The target is a DUF7344 domain-containing protein from Halorussus.

Target sequence: MTDSRLDPILGALAHPRRIAVMRCLTSEYLPIPVPSFATYLALSLFADAEADDFEEFRSEVHDSLYHVHLPILAEAGIVDYDPDLADGVIDEGPEFETAVALLEASE

Starting nanobody sequence: EVKLVESGGGLVQPGGSLRLSCAASGSLSYFLDIGWYRQTPGKQRDLVADIVASDRLNYGDSVKGRFTISRDNTKNTVYLQMNSLKPEDTAVYYCYGKIVRRLEYWGQGTQVTVSS

The two are predicted to dock like this:
Amino acid sequence: MTDSRLDPILGALAHPRRIAVMRCLTSEYLPIPVPSFATYLALSLFADAEADDFEEFRSEVHDSLYHVHLPILAEAGIVDYDPDLADGVIDEGPEFETAVALLEASE
Amino acid sequence: EVKLVESGGGLVQPGGSLRLSCAASGSLSYFLDIGWYRQTPGKQRDLVADIVASDRLNYGDSVKGRFTISRDNTKNTVYLQMNSLKPEDTAVYYCYGKIVRRLEYWGQGTQVTVSS
């Protein structure tokens, strides 16, 4: 029986891209600007991607972070992210450590 | 894929000026830190100037007031304007960039020689 507080966190982590986001975030100091983080994430994924053009792949990664994955992680309280801020940074949310612990337990 | 390419080095007389360029293969916004180090033979690379956390500028003590770092985001290029050059500024100048704490990139270097 999982803690009902965990259900939103587990839902937010139920996507391979969001798992990759979390692993990259745990290896860095936060807060981190979205453009820098998107480049790091794209570099970490590029070897396994079926893409020939890094800049095009990085652009796709950035767009999916901005429109899909960061909003989902933020709604679950895992990251602190405001897409309306000019300096777009990602910081830890109140559930960040819980999310990291859940990922480490499932490894 | 991520590349930094320096240009603009050369021979200049003491008191002269030189402008170095560092072209990045992608947007400068990808970098947390980007700037210049220099190295003389037998010594470690020393910070010359960098742009940190998007807007904070740092300079080495020996170049403050003489060198200016700047960037042009439309050309994805960082510049080092070097004025009042001295023989002790003779070195190989390296562009470096840090995308995240763990990922550092270095150019191949450009020689600057200040000699009469």

All structures and binding outcomes here are computed predictions, not measurements.

The first variant carries S29Y in the binder's CDR1. The starting design, our current lead, has no reliably modelled pose, so the serine has no known partners. If S29Y is tested, it should come out behind the lead. The variant has no reliable pose either, so contacts cannot explain why.

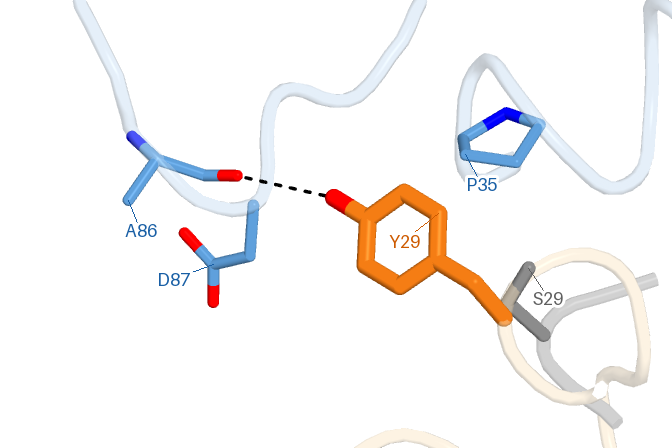
S29Y near target P35, A86 and D87, with the old side chain gray, the new one orange and target residues blue. These views use one predicted model apiece and draw its polar contacts as dashes; the description keeps to bonds found in a majority of the models.

R101E reverses a charge in CDR3, where the arginine's contacts are unknown. Against the current lead, predicted binding is about a tie. The pose stays uncertain, but the result hints that positive charge is dispensable here.

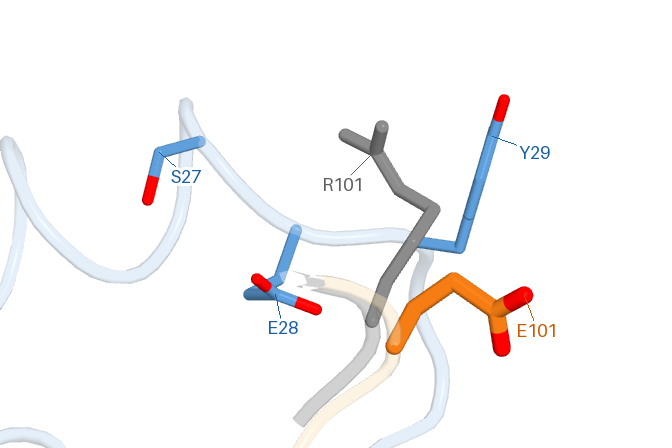
R101E with target S27, E28 and Y29.

R101V replaces the same arginine with a short, branched hydrophobic residue. Evaluated computationally, it hurts binding. No pose emerges, though the tolerance of glutamate suggests that this position prefers a longer or more polar side chain.

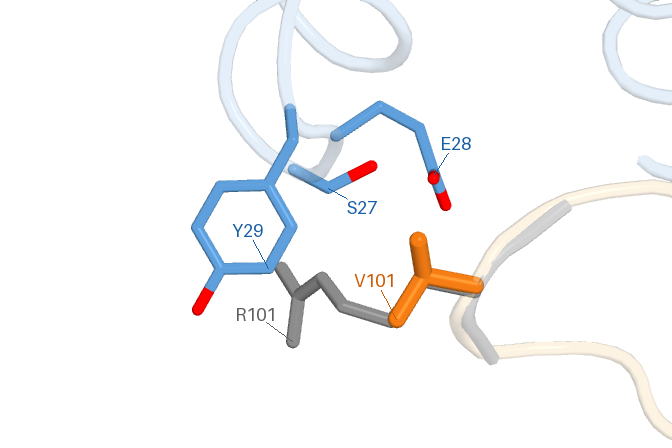
R101V with target S27, E28 and Y29.

F31T removes a CDR1 aromatic ring with no assigned contacts. In a binding test, it should trail the current lead. Threonine offers less hydrophobic surface, but without a dependable pose the cause remains open.

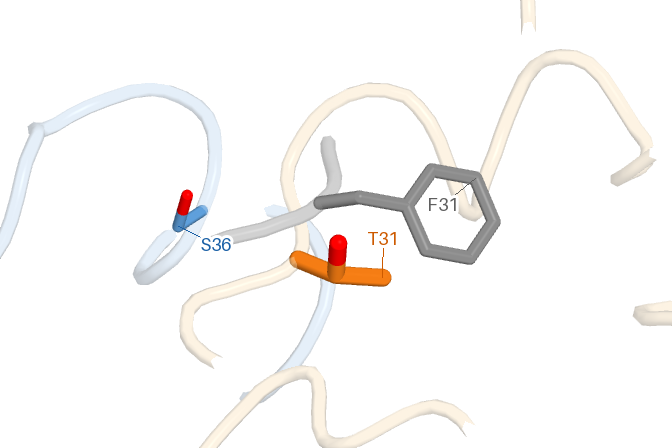
F31T with target S36.

L103H puts a polar ring in place of a CDR3 leucine whose partners are unresolved. The predicted advantage goes to the current lead. The variant remains unplaced, so a preference for leucine's nonpolar shape is only a guess.

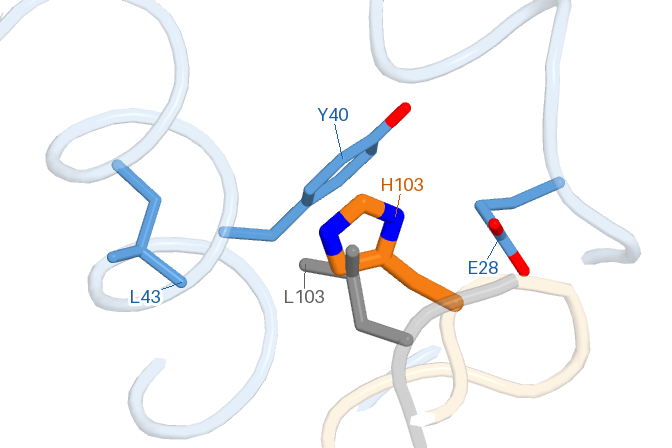
L103H with target E28, Y40 and L43.

Y30F/L32P changes two CDR1 residues, neither with established contacts. The pair is computed to weaken binding. One substitution removes a hydroxyl and the other constrains the backbone, but no trustworthy pose shows which matters.

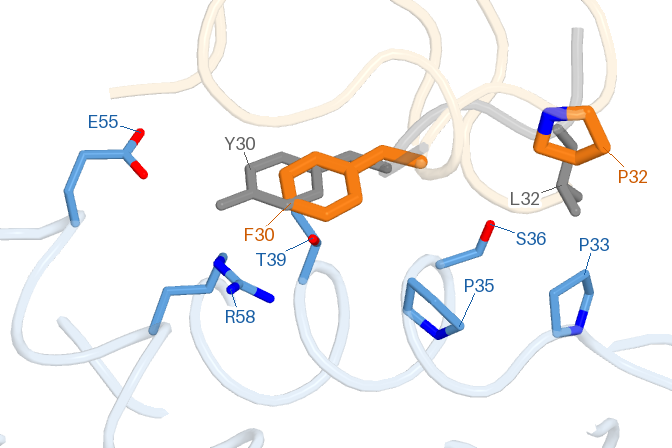
Y30F/L32P with target P33, S36, T39 and R58.

L32T/I99L alters aliphatic residues in CDR1 and CDR3, again without known partners. If tested, it should fall behind the current lead. Its placement is uncertain, and the added polarity at 32 cannot be separated from the shifted branching at 99.

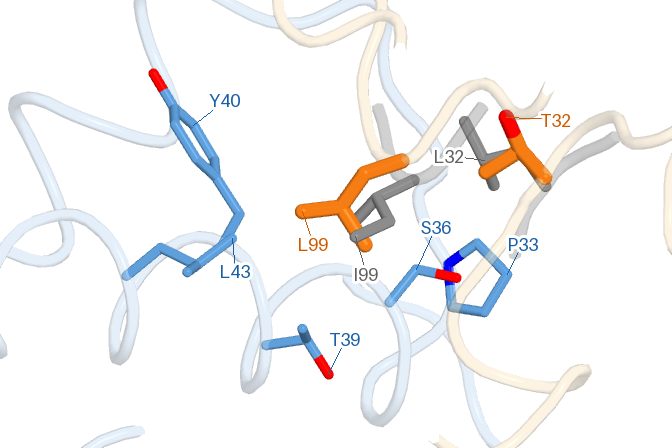
L32T/I99L with target P33, S36, T39 and Y40.

Y30W exchanges a CDR1 tyrosine, with no defined contacts, for tryptophan. In predicted binding, the variant has a large advantage and becomes the current lead. A credible pose now appears: W30 lies against target T39, F54 and R58 and makes a backbone hydrogen bond to target S36. The broad indole probably spans these helical residues better than a single ring, anchoring the loop.

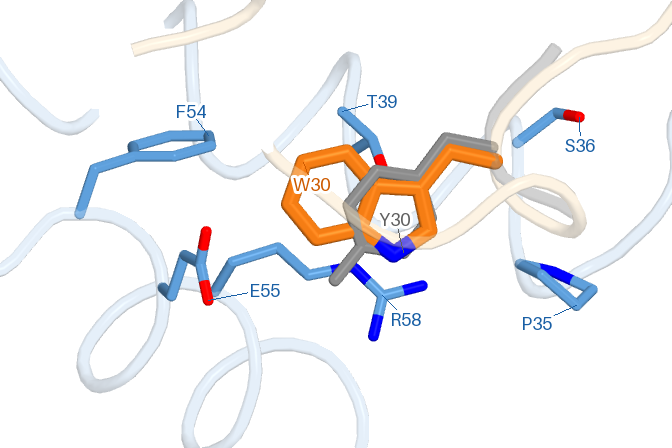
Y30W with target S36, T39, F54 and R58.

L32N/V100N changes binder L32, which rests on target P33 and S36, and binder V100, which meets target E28, I32 and Y40. Modelling finds that it hurts binding severely. The defined pose is lost. Polar amides plausibly suit these largely nonpolar contacts poorly, though either substitution could be responsible.

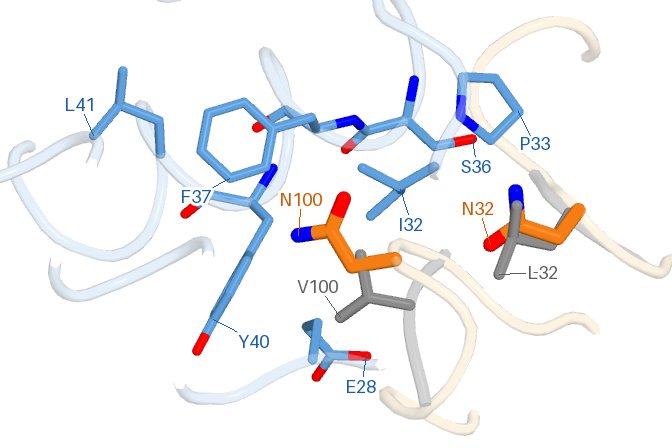
L32N/V100N laid onto the earlier design's pose, with target E28, I32, P33, S36 and Y40.

R102K/L103K replaces two CDR3 residues: R102, salt-bridged to target E28, and L103, which leans on target Y40. Put to a test, it should finish far behind the current lead. It has no convincing pose. Lysine keeps the charge at 102 with different geometry and brings charge to a hydrophobic contact at 103, and either may be costly.

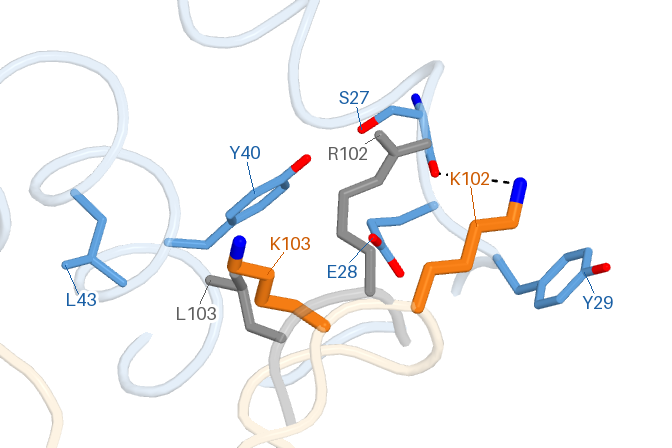
R102K/L103K with target E28 and Y40.

G26F adds a ring to a CDR1 glycine that only grazes target E55. The predicted comparison strongly favors the current lead. Yet F26 gains contact with target T39 and F54, and binder V100 with target S36, so the added contacts do not explain the loss. Perhaps the loop needs glycine's flexibility, or the ring competes with binder W30 for the same surface.

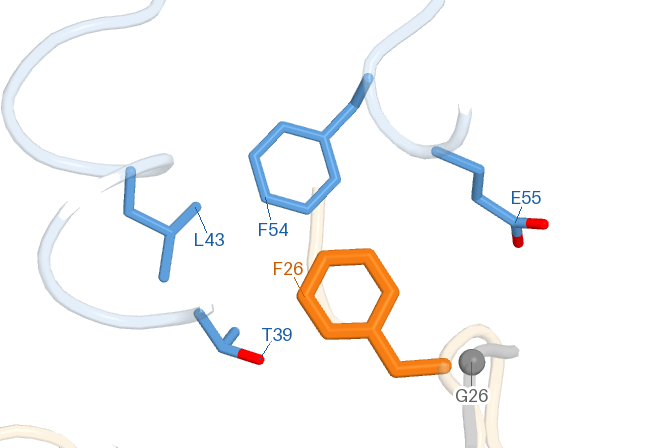
G26F with target T39, F54 and E55.

L103M changes only the binder leucine that touches target Y40. By computation, it greatly harms binding. The pose becomes unreliable even though methionine is hydrophobic. Together with the histidine result, this suggests that leucine's branched shape matters.

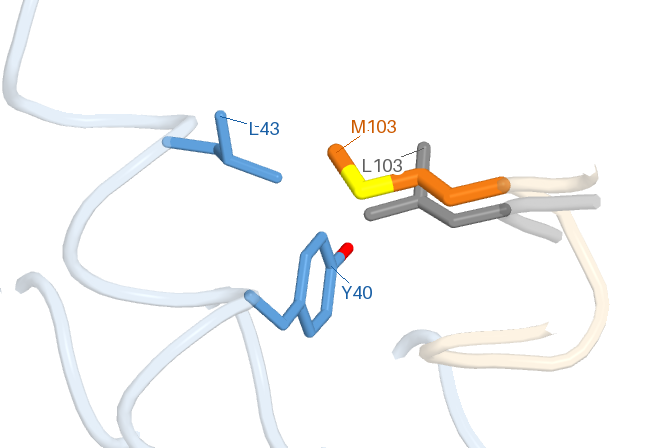
L103M with target Y40 and L43.

S29D/L32I alters binder S29, which brushes target P35 and S36, and binder L32, which sits on target P33 and S36. If tested, it should come out ahead, and it becomes the current lead, retaining W30. Binder D29 now presses against target P35, while binder I32 keeps the contact with target P33. The loop may fit these prolines more snugly, but neither substitution can be credited alone.

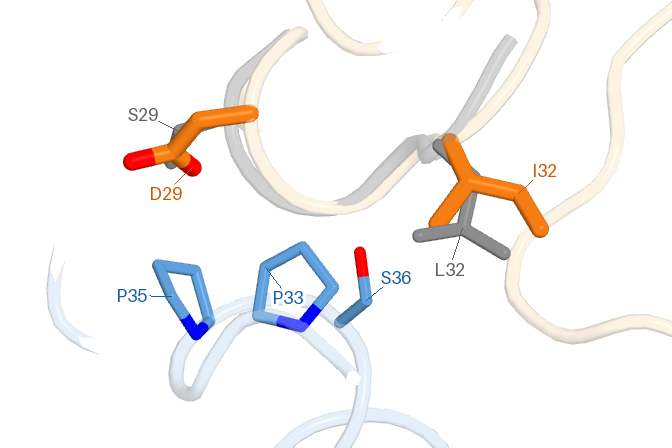
S29D/L32I with target P33, P35 and S36.

F31V shrinks a CDR1 residue that scarcely reaches target S36. The current lead holds a wide predicted advantage. The variant loses its defined pose. Since threonine also fares poorly here, the ring may support the loop's own shape, a role that contacts with the target would not reveal.

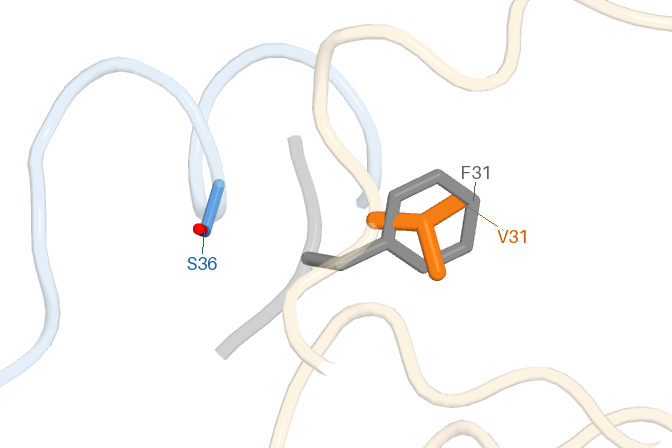
F31V with target S36.

R102T replaces an arginine that, in the current lead, lies along target S27 and Y40 and has a backbone hydrogen bond to target E28. It is computed to help binding and is carried forward. T102 keeps that bond, adds another to E28 and nestles against it. Binder I99 gains contact with target Y40, while binder W30 loses its backbone bond to target S36. A short hydroxyl side chain probably suits the glutamate and lets CDR3 settle closer.

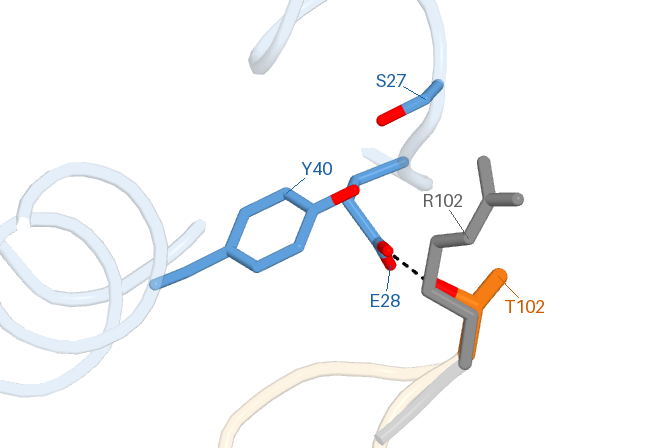
R102T with target S27, E28 and Y40.

T102S removes a methyl group from the threonine that touches and hydrogen-bonds to target E28. In a test, it should run about level with the current lead, which keeps threonine. S102 retains a hydrogen bond to E28 without the backbone bond or packing, suggesting that the hydroxyl is the useful feature.

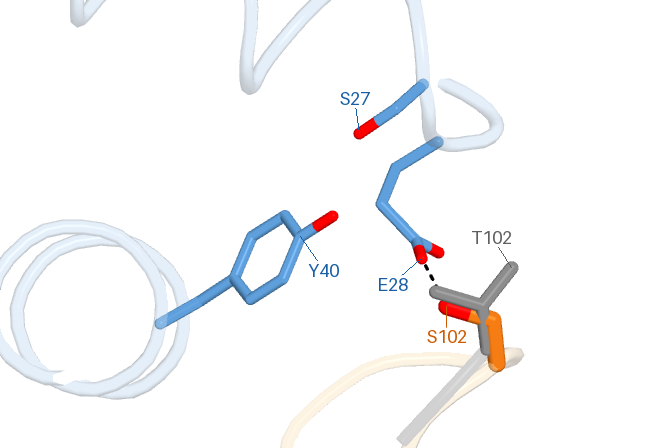
T102S with target S27, E28 and Y40.

W30F reduces the binder ring system that covers target T39, F54 and R58. Predicted binding favors the current lead by a large margin. F30 still meets target T39 and R58 and forms a backbone hydrogen bond to target S36, but misses F54, and binder D29 loses target P35. Tryptophan's reach seems to matter more than that bond, consistent with its advantage over tyrosine.

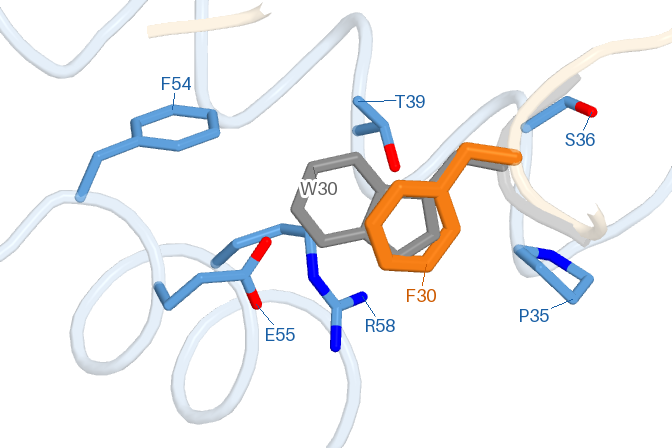
W30F with target P35, S36, T39, F54 and R58.

The best design overall is S29D/Y30W/L32I/R102T, which has a confidently modelled interface and far better predicted binding than the start.

Final sequence: EVKLVESGGGLVQPGGSLRLSCAASGSLDWFIDIGWYRQTPGKQRDLVADIVASDRLNYGDSVKGRFTISRDNTKNTVYLQMNSLKPEDTAVYYCYGKIVRTLEYWGQGTQVTVSS

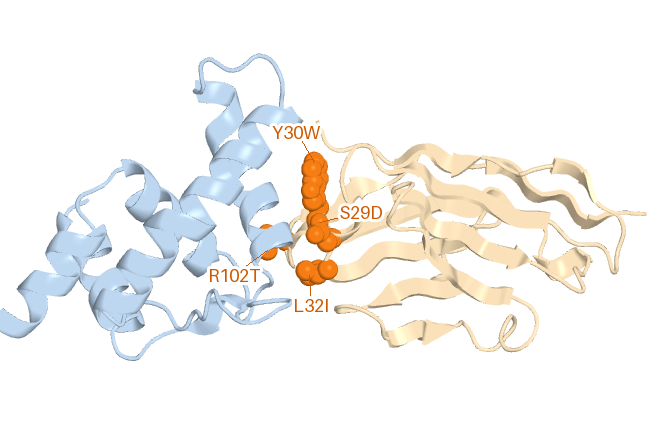
The final complex, with the target pale blue, the binder pale orange and side chains that differ from the start as orange spheres.

Against this target, the predictions favor, above all, tryptophan at binder position 30, spanning target T39, F54 and R58. Beside it, binder D29 and I32, favored as a pair, meet target P35 and P33. In CDR3, aliphatic I99 and V100 gather around target Y40, while framework V2 touches target L43. Binder R101 lies against target Y29 and makes a backbone hydrogen bond to target E28, a glutamate that appears best served by threonine or serine at binder position 102.

The predictions also favor keeping binder G26, F31 and L103. They argue against a single ring at 30, bulk at 26, small residues at 31, valine at 101, polar amides at 32 and 100 together, and even a mild hydrophobic exchange at 103.